# Mutating a minibinder against a Sulfobacillus ArsR family regulator

The binder covered a mostly helical surface of its target, an ArsR family transcriptional regulator from Sulfobacillus. Leucines, phenylalanines and an isoleucine formed a hydrophobic patch there, beside a polar region rich in arginine. The 70-residue minibinder laid two helices on the patch and ran their connecting loop across the polar region.

Target sequence: MTTEEVSILFKALSDQTRLRMVTLLSRREYCNCEFVSIFGISQPAISRHIARLKEARLIHERRPGQWIYYSLNPSTWDRLPSFSQILEDLGQHDAVILRTVDQAPGCPVPDHERH

Starting binder sequence: SQREEEIIFARLFLEFLDYLEDKGRRIQRGEIPPDEDDPAAGEGQIPAEMDEMIATFKIESRKALKKLQQ

Computed backbone of the complex, before any changes:
Amino acid sequence: MTTEEVSILFKALSDQTRLRMVTLLSRREYCNCEFVSIFGISQPAISRHIARLKEARLIHERRPGQWIYYSLNPSTWDRLPSFSQILEDLGQHDAVILRTVDQAPGCPVPDHERH
Amino acid sequence: SQREEEIIFARLFLEFLDYLEDKGRRIQRGEIPPDEDDPAAGEGQIPAEMDEMIATFKIESRKALKKLQQ
């Protein structure tokens, strides 16, 4: 990674909400409506956070239907295996993250569209 | 070099996490405005429980840095 790439990653992770988003994504794929529910902020606010993460190439999106689903971008996170492991551990064991997962009601789409 | 890149990133990330905690407190207190070049900055809740998550990131990042260096 170049110095410019590191700076972009650094700015993208410069917000507690975005740090929480990438930690949640280490557990599974989430849709935009789930993030609205989890964080209690508007869809435009979620979209602005997502744009910062996409700009840094930290996440991918897919649009199989009316909802947008987000996942971690392996081409970025595979270059940072120590941090990938930290996210995975937090996603499975952290009390704050686990409480957040319990509060996420899911989007009104079948689970088989979430891979 | 990938190991060296991880070391650099971990060191910068630790410094950044300290900065993020201090900046977040100052924004909440109204001491400084949110970052204008990050229009999403501060959107969402910043409860004390999320501060615990940042502290865990710092601990795990220090462990990862120590492991990368030997």

The structures and binding changes were all computed from each variant's predicted interface, not measured. Each candidate was made from the running best, initially the starting design. Residues belong to the binder unless identified as the target's.

## Candidate 1: Ile46→Asn

The loop mutation Ile46→Asn was predicted to be neutral. Isoleucine had only grazed target Gln16, whereas asparagine formed a backbone hydrogen bond to it. That bond brought no evident advantage, and the starting design remained the running best.

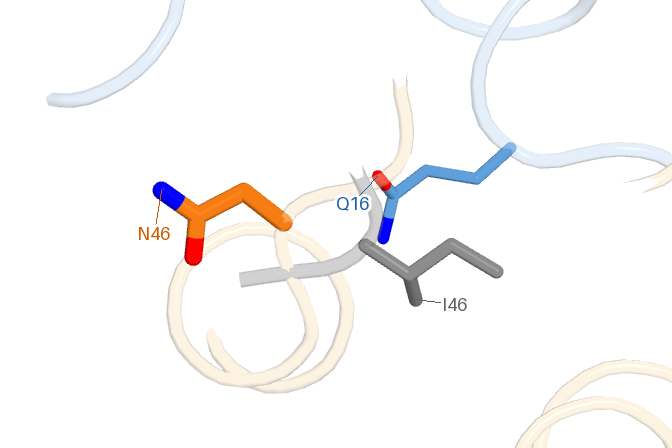
Ile46→Asn beside target Gln16, with the old side chain in gray, the new one in orange and the target in blue. The close-ups each come from a single predicted structure, whose polar contacts are dashed; some don't hold up in repeat predictions, and the text doesn't count them.

## Candidate 2: Ala40→Gly and Ile46→Asn

Pairing Ala40→Gly with Ile46→Asn in the loop left predicted binding about the same. Glycine kept the backbone hydrogen bond to target His49 but lacked alanine's packing against target Arg48 and His49. Asn46 hardly reached target Gln16, and Glu6 lost its hydrogen bond to the backbone of target Ser82. Neither mutation was kept.

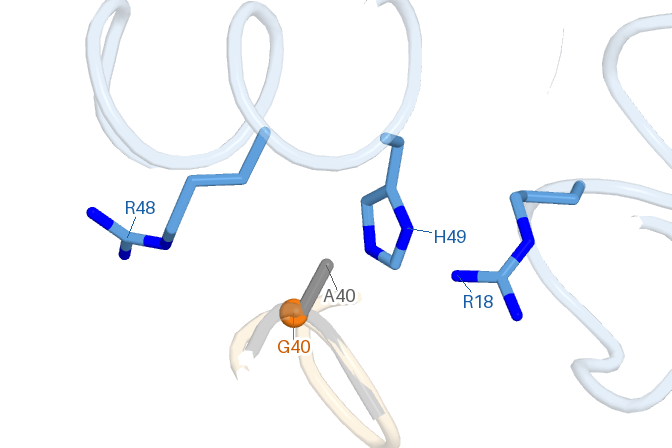
Ala40→Gly with target Arg18, Arg48 and His49.

## Candidate 3: Glu5→Ile and Pro39→Glu

Together, Glu5→Ile in helix 1 and Pro39→Glu in the loop were predicted to weaken binding. Glu5 had rested on target Met1 and hydrogen-bonded to its backbone, while Pro39 had brushed target Arg48. The candidate could not be placed reliably on the target, so no new contacts could explain the result. It was set aside.

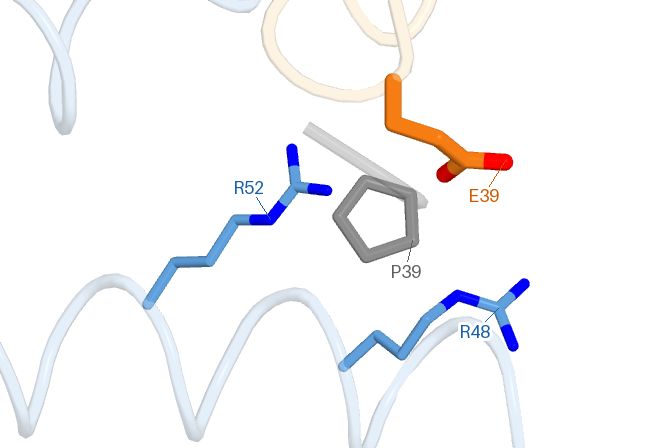
Pro39→Glu with target Arg48 and Arg52.

## Candidate 4: Phe57→Leu

In helix 2, Phe57→Leu was predicted to strengthen binding greatly. Phenylalanine had contacted target Leu19, Ile86, Leu87 and Leu90, of which leucine retained Leu19 and Leu90. Nearby, Thr56 gained packing against target His93 and Glu60 against target Asp89, although Phe16 lost touch with target Leu13.

The smaller hydrophobic side chain may have let helix 2 settle more comfortably on the patch. This candidate became the running best.

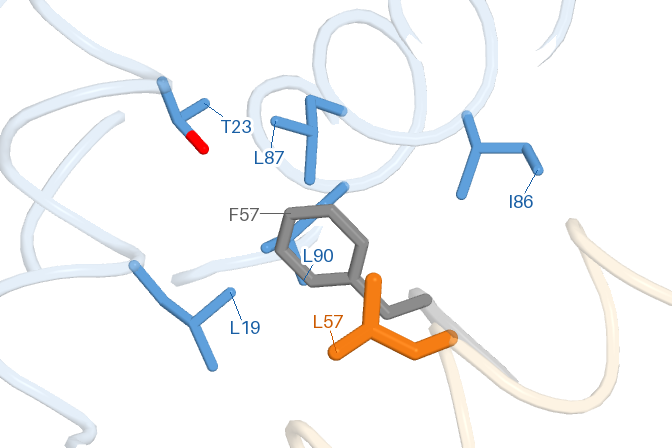
Phe57→Leu among target Leu19, Thr23, Ile86, Leu87 and Leu90.

## Candidate 5: Ile46→Asn

On the Leu57 background, Ile46→Asn was predicted to be beneficial. Both isoleucine and asparagine made a backbone hydrogen bond to target Gln16 here, and Glu43 lost its backbone bond to target His49, so the contacts did not explain the gain. Asn46 was carried forward. Its earlier neutral result showed that a mutation's predicted effect can depend on the surrounding sequence.

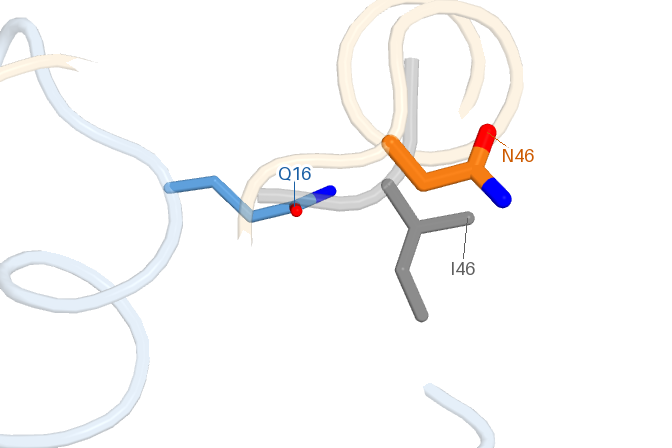
Ile46→Asn next to target Gln16.

## Candidate 6: Gln45→Asn

Shortening a loop side chain with Gln45→Asn made no appreciable difference to predicted binding. Asparagine preserved the packing against target Gln16 and added hydrogen bonds to target Asp15 and Thr17. Asp37 and Glu43 gained backbone bonds to target Arg52 and His49, respectively, while Leu57 lost contact with target Leu19. These changes may have offset one another, and Gln45 stayed.

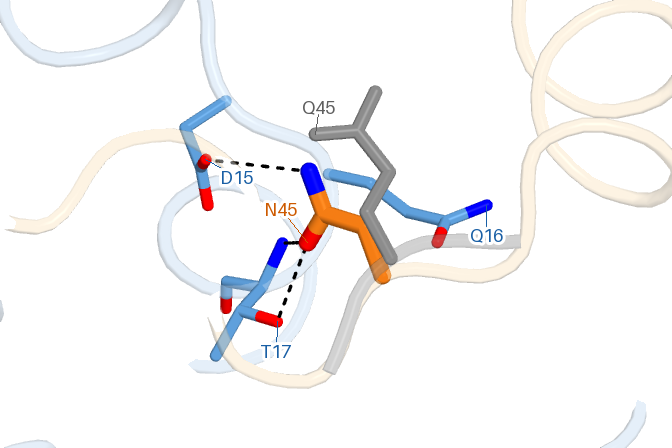
Gln45→Asn with target Asp15, Gln16 and Thr17.

## Candidate 7: Phe9→Tyr

Phe9→Tyr in helix 1 was predicted to destabilize the complex. Phenylalanine had nestled among target Leu9, Phe10, Leu80 and Phe83. Tyrosine kept the latter pair, but otherwise contacted target Val6 and hydrogen-bonded to the backbone of target Met1. Accommodating the hydroxyl probably drew the ring away from its hydrophobic seat. Phe9 was retained.

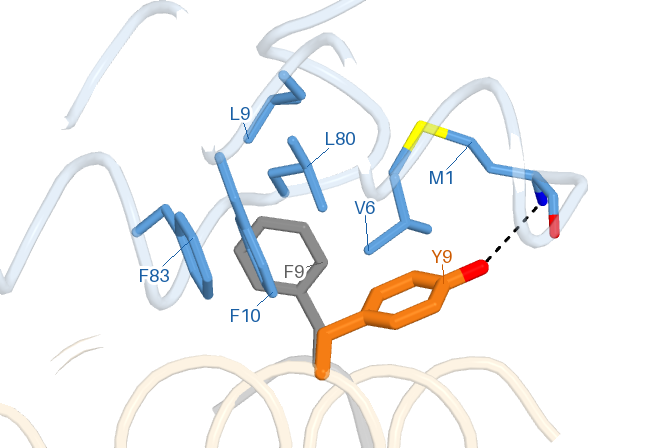
Phe9→Tyr among target Met1, Val6, Leu9, Phe10, Leu80 and Phe83.

## Candidate 8: Leu68→Asn

Near the end of helix 2, Leu68→Asn was predicted to diminish binding. A glancing contact with target Ser82 became a hydrogen bond, but Phe9 lost its packing against target Leu9. Asparagine is a poorer helix former than leucine, which may have outweighed the new bond. The mutation was dropped.

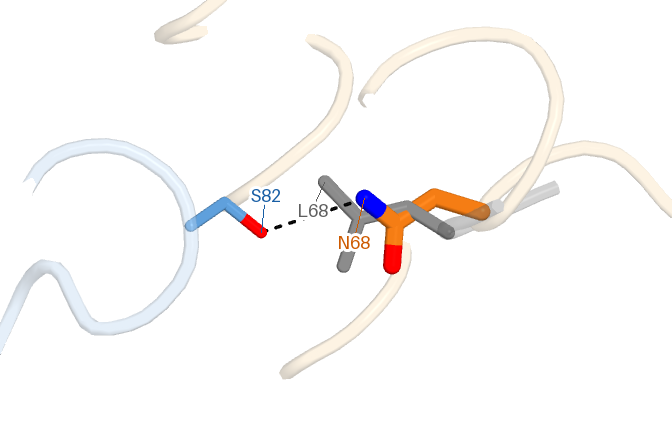
Leu68→Asn beside target Ser82.

## Candidate 9: Phe13→Ser and Asp38→Trp

The combination of Phe13→Ser in helix 1 and Asp38→Trp in the loop was predicted to be strongly deleterious. Phe13 had lain against target Phe10 and Phe83, and serine reached only the former. Tryptophan gave up aspartate's salt bridges to target Arg18 and Arg52 and merely skimmed target Ser14, with which Phe16 also lost contact.

Reduced aromatic packing and a bulky replacement for a charged loop residue were both plausible causes, but their effects could not be separated. Neither mutation was adopted.

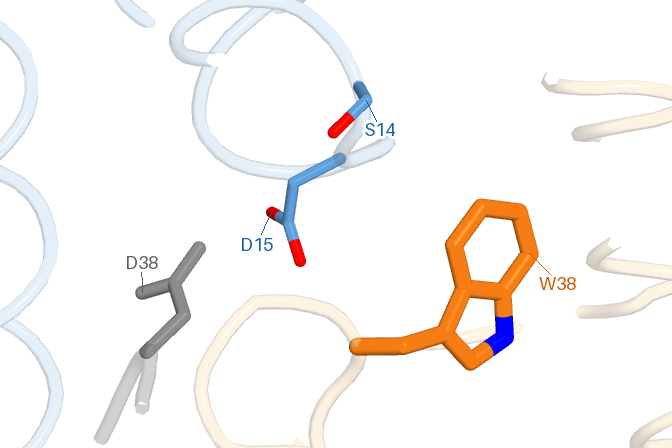
Asp38→Trp near target Ser14 and Asp15, with the old binder laid onto the new pose.

## Candidate 10: Ala40→Gly

Tried alone, Ala40→Gly was predicted to be neutral. Without the methyl group, packing against target Arg48 and His49 faded to marginal contact. That packing apparently contributed little, and the running best was unchanged.

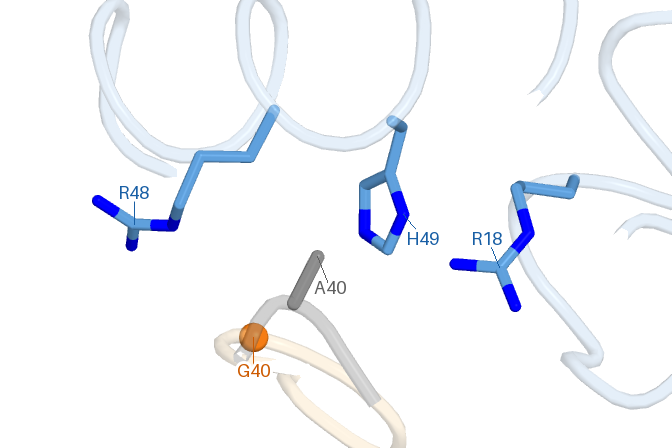
Ala40→Gly near target Arg18, Arg48 and His49.

## Candidate 11: Asp38→Ser and Glu60→Leu

Asp38→Ser in the loop and Glu60→Leu in helix 2 were jointly predicted to boost binding. Leucine packed against target Ile86 and Asp89 as glutamate had, but no longer placed a negative charge beside that aspartate.

Serine surrendered the salt bridges to target Arg18 and Arg52, and other loop contacts shifted. Glu36 gained a backbone hydrogen bond to target Arg18 and a salt bridge to target Arg52, and Asp37 came to rest on target Lys11. Ala40 lost its packing with target Arg48 and His49, as did Met53 with target Gln16.

Relief of charge repulsion, the new loop arrangement or both could have accounted for the gain. Both mutations entered the running best.

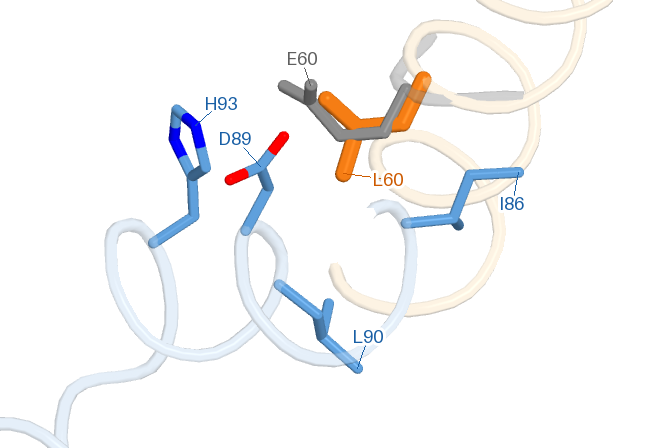
Glu60→Leu with target Ile86, Asp89, Leu90 and His93.

## Candidate 12: Glu43→Ala

Predicted binding weakened with the loop mutation Glu43→Ala. Glutamate had leaned on target Ile41 and hydrogen-bonded to both the side chain and backbone of target Ser42, whereas alanine held no lasting contact. Glu36 also lost its bond to target Arg18, and Asp37 its contacts with target Lys11 and Ser14. Glu43 thus seemed to help position the wider loop, and it was kept.

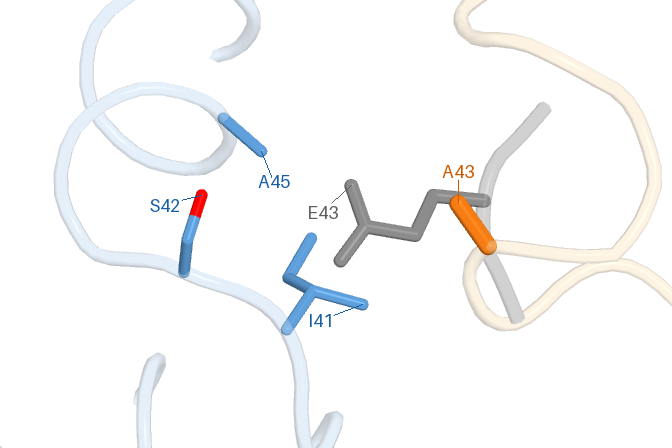
Glu43→Ala with target Ile41, Ser42 and Ala45.

## Candidate 13: Asp37→Pro

Asp37→Pro, also in the loop, was predicted to destabilize the complex. Aspartate had formed salt bridges with target Arg18 and Arg52, packed against target Lys11 and made a backbone hydrogen bond to target Ser14. Proline sustained none of these. It carries no charge and restricts the backbone, either of which could have spoiled the fit to this basic region. Asp37 stayed.

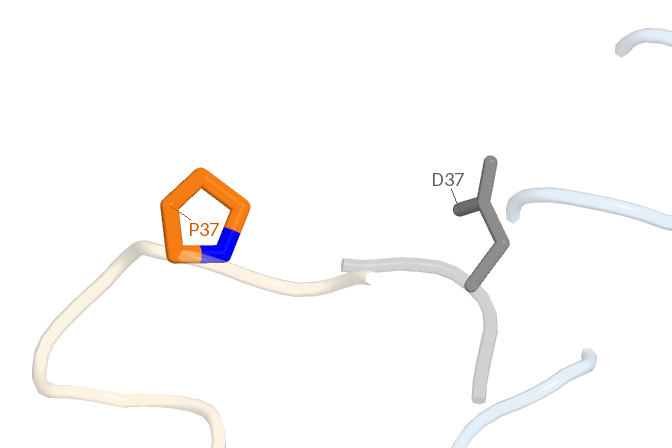
Asp37→Pro, with the old binder laid onto the new pose.

## Candidate 14: Leu68→Gln

Leu68→Gln in helix 2 was predicted to leave binding essentially unchanged and was not carried forward. Like asparagine earlier, glutamine replaced a faint contact with target Ser82 by a hydrogen bond. Neither benefited overall, so the bond appeared to be worth little. Glutamine's greater compatibility with helices may explain why it was tolerated, although the backgrounds also differed.

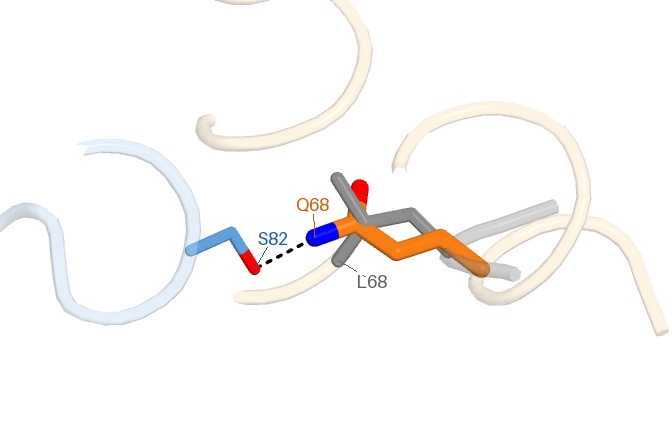
Leu68→Gln beside target Ser82.

## Candidate 15: Gln45→Tyr and Met50→Asn

Introducing Gln45→Tyr in the loop with Met50→Asn in helix 2 was predicted to be deleterious. Both positions still touched target Gln16, but tyrosine lacked glutamine's hydrogen bonds to target Asp15 and Thr17, and asparagine lacked methionine's contact with target Leu19. Leu57 also parted from that leucine, while Asp37 and Glu49 lost salt bridges to target Arg18 and Arg20, respectively.

New contacts elsewhere, including Phe16 with target Leu13, apparently did not compensate. Either mutation could have been responsible, and both were discarded.

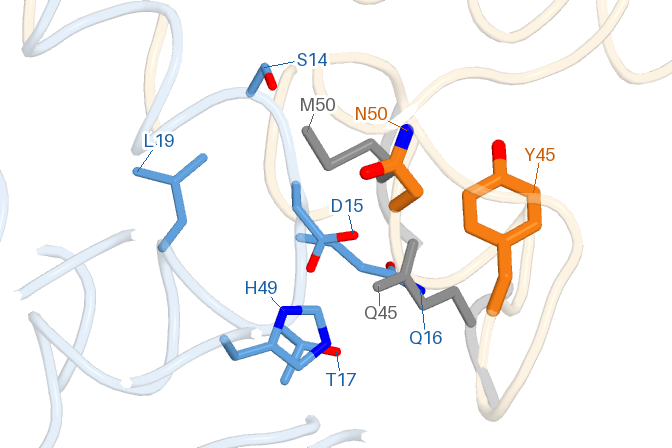
Gln45→Tyr and Met50→Asn with target Asp15, Gln16, Thr17 and Leu19.

## Candidate 16: Thr56→Val and Ala64→Phe

The helix 2 mutations Thr56→Val and Ala64→Phe were predicted to be neutral as a pair. Valine matched threonine's packing against target Leu90 and His93. Phenylalanine kept alanine's contact with target Ile86 and extended to target Ser82 and Gln85. There seemed to be room for a ring, but the wider coverage brought no net gain, and the running best stood.

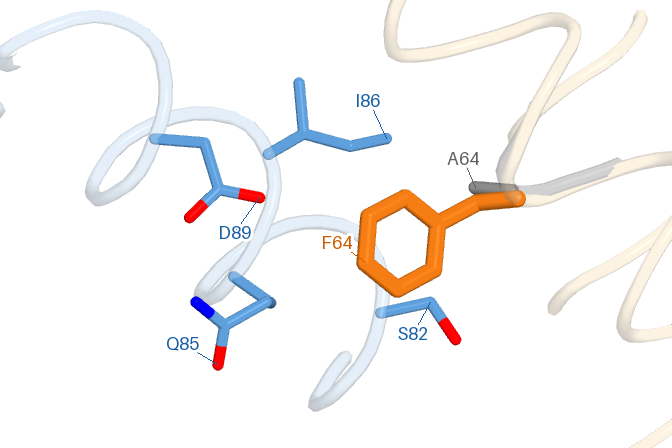
Ala64→Phe with target Ser82, Gln85, Ile86 and Asp89.

## Candidate 17: Ser38→Lys

In the loop, Ser38→Lys was predicted to diminish binding. Serine had scarcely met target Ser14 and Asp15, whereas lysine hydrogen-bonded to the backbone of target Ser14. However, Glu36 lost its links to target Arg18 and Arg52, and Asp37 its packing against target Lys11. A long, positive side chain may have unsettled the loop near these basic residues. Ser38 was retained.

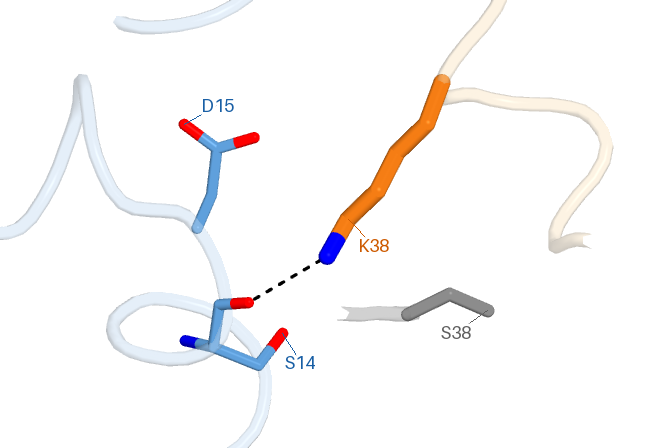
Ser38→Lys near target Ser14 and Asp15, with the old binder laid onto the new pose.

## Candidate 18: Glu6→Asp and Leu57→Arg

Glu6→Asp in helix 1 together with Leu57→Arg in helix 2 was predicted to destabilize the complex severely. Glu6 had packed against target Pro81 and hydrogen-bonded to target Ser82, and Leu57 had sat against target Leu19 and Leu90.

No dependable arrangement of the complex emerged, so any explanation was tentative. Burying arginine among leucines would be costly, and the shorter aspartate might fall short of its partners. The pair was rejected.

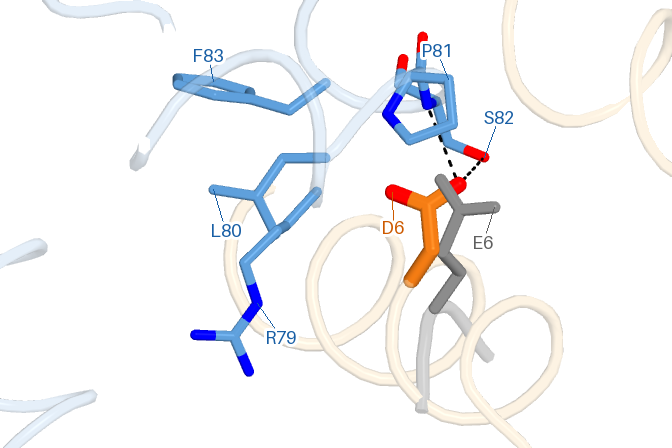
Glu6→Asp with target Arg79, Leu80, Pro81, Ser82 and Phe83.

## Candidate 19: Leu60→Arg

Leu60→Arg in helix 2 was predicted to weaken binding sharply. Arginine still touched target Ile86, but lost leucine's packing against target Asp89 and formed no salt bridge with it. Farther away, Phe9 lost contact with target Val6, and Glu36 its backbone bond to target Arg18. Despite the neighboring acid, this position seemed better suited to a nonpolar side chain, and Leu60 stayed.

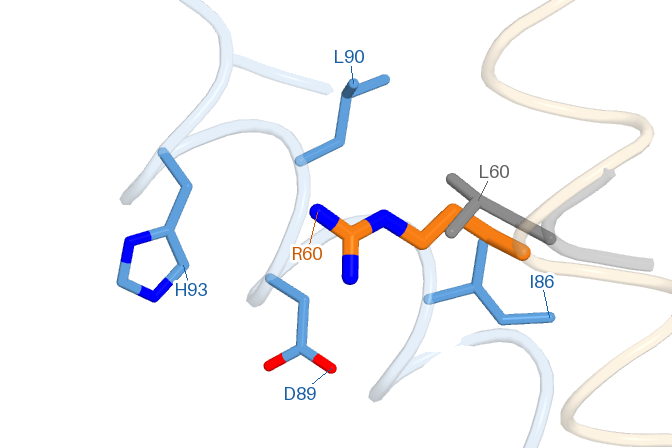
Leu60→Arg with target Ile86, Asp89, Leu90 and His93.

## The final design

The overall best was candidate 11, carrying Asp38→Ser, Ile46→Asn, Phe57→Leu and Glu60→Leu. It was predicted to bind far more strongly than the starting design, and its interface was modelled with confidence.

Final binder sequence: SQREEEIIFARLFLEFLDYLEDKGRRIQRGEIPPDEDSPAAGEGQNPAEMDEMIATLKILSRKALKKLQQ

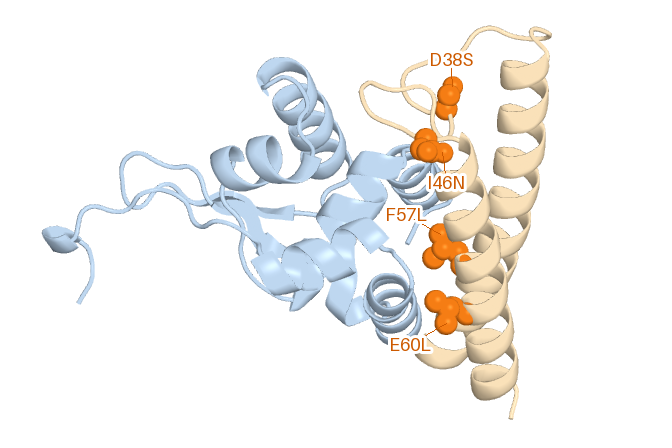
The whole final complex, with the target in pale blue, the binder in pale orange and the side chains that differ from the start as orange spheres.

## What this target wants from a binder

On helix 1, the predictions favored nonpolar aromatic packing against target Phe10 and Phe83, supplied by Phe9 and Phe13, with phenylalanine preferred over tyrosine at position 9. Glu6 added hydrogen bonds to target Ser82. On helix 2, they favored leucine over phenylalanine at position 57, facing target Leu19 and Leu90, and leucine at position 60, against target Ile86 and Asp89. Met50 and Met53 also covered target Leu19. The evidence for Glu6, Phe13 and Met50 came only from paired mutations, and Met53 was never varied.

In the loop, the predictions favored acidic and polar side chains: Asp37, alongside Glu36, toward target Arg18 and Arg52, and Glu43 toward target Ser42. Gln45 supplied hydrogen bonds to target Asp15 and Thr17. Serine was preferred to lysine at position 38, and Asn46 helped once Leu57 was present.

The predictions argued against arginine on the hydrophobic face of helix 2, proline at position 37, truncation of Glu43 and asparagine at position 68. Extra hydrogen bonds or broader coverage did not reliably improve predicted binding, particularly when existing packing or loop contacts were lost in exchange.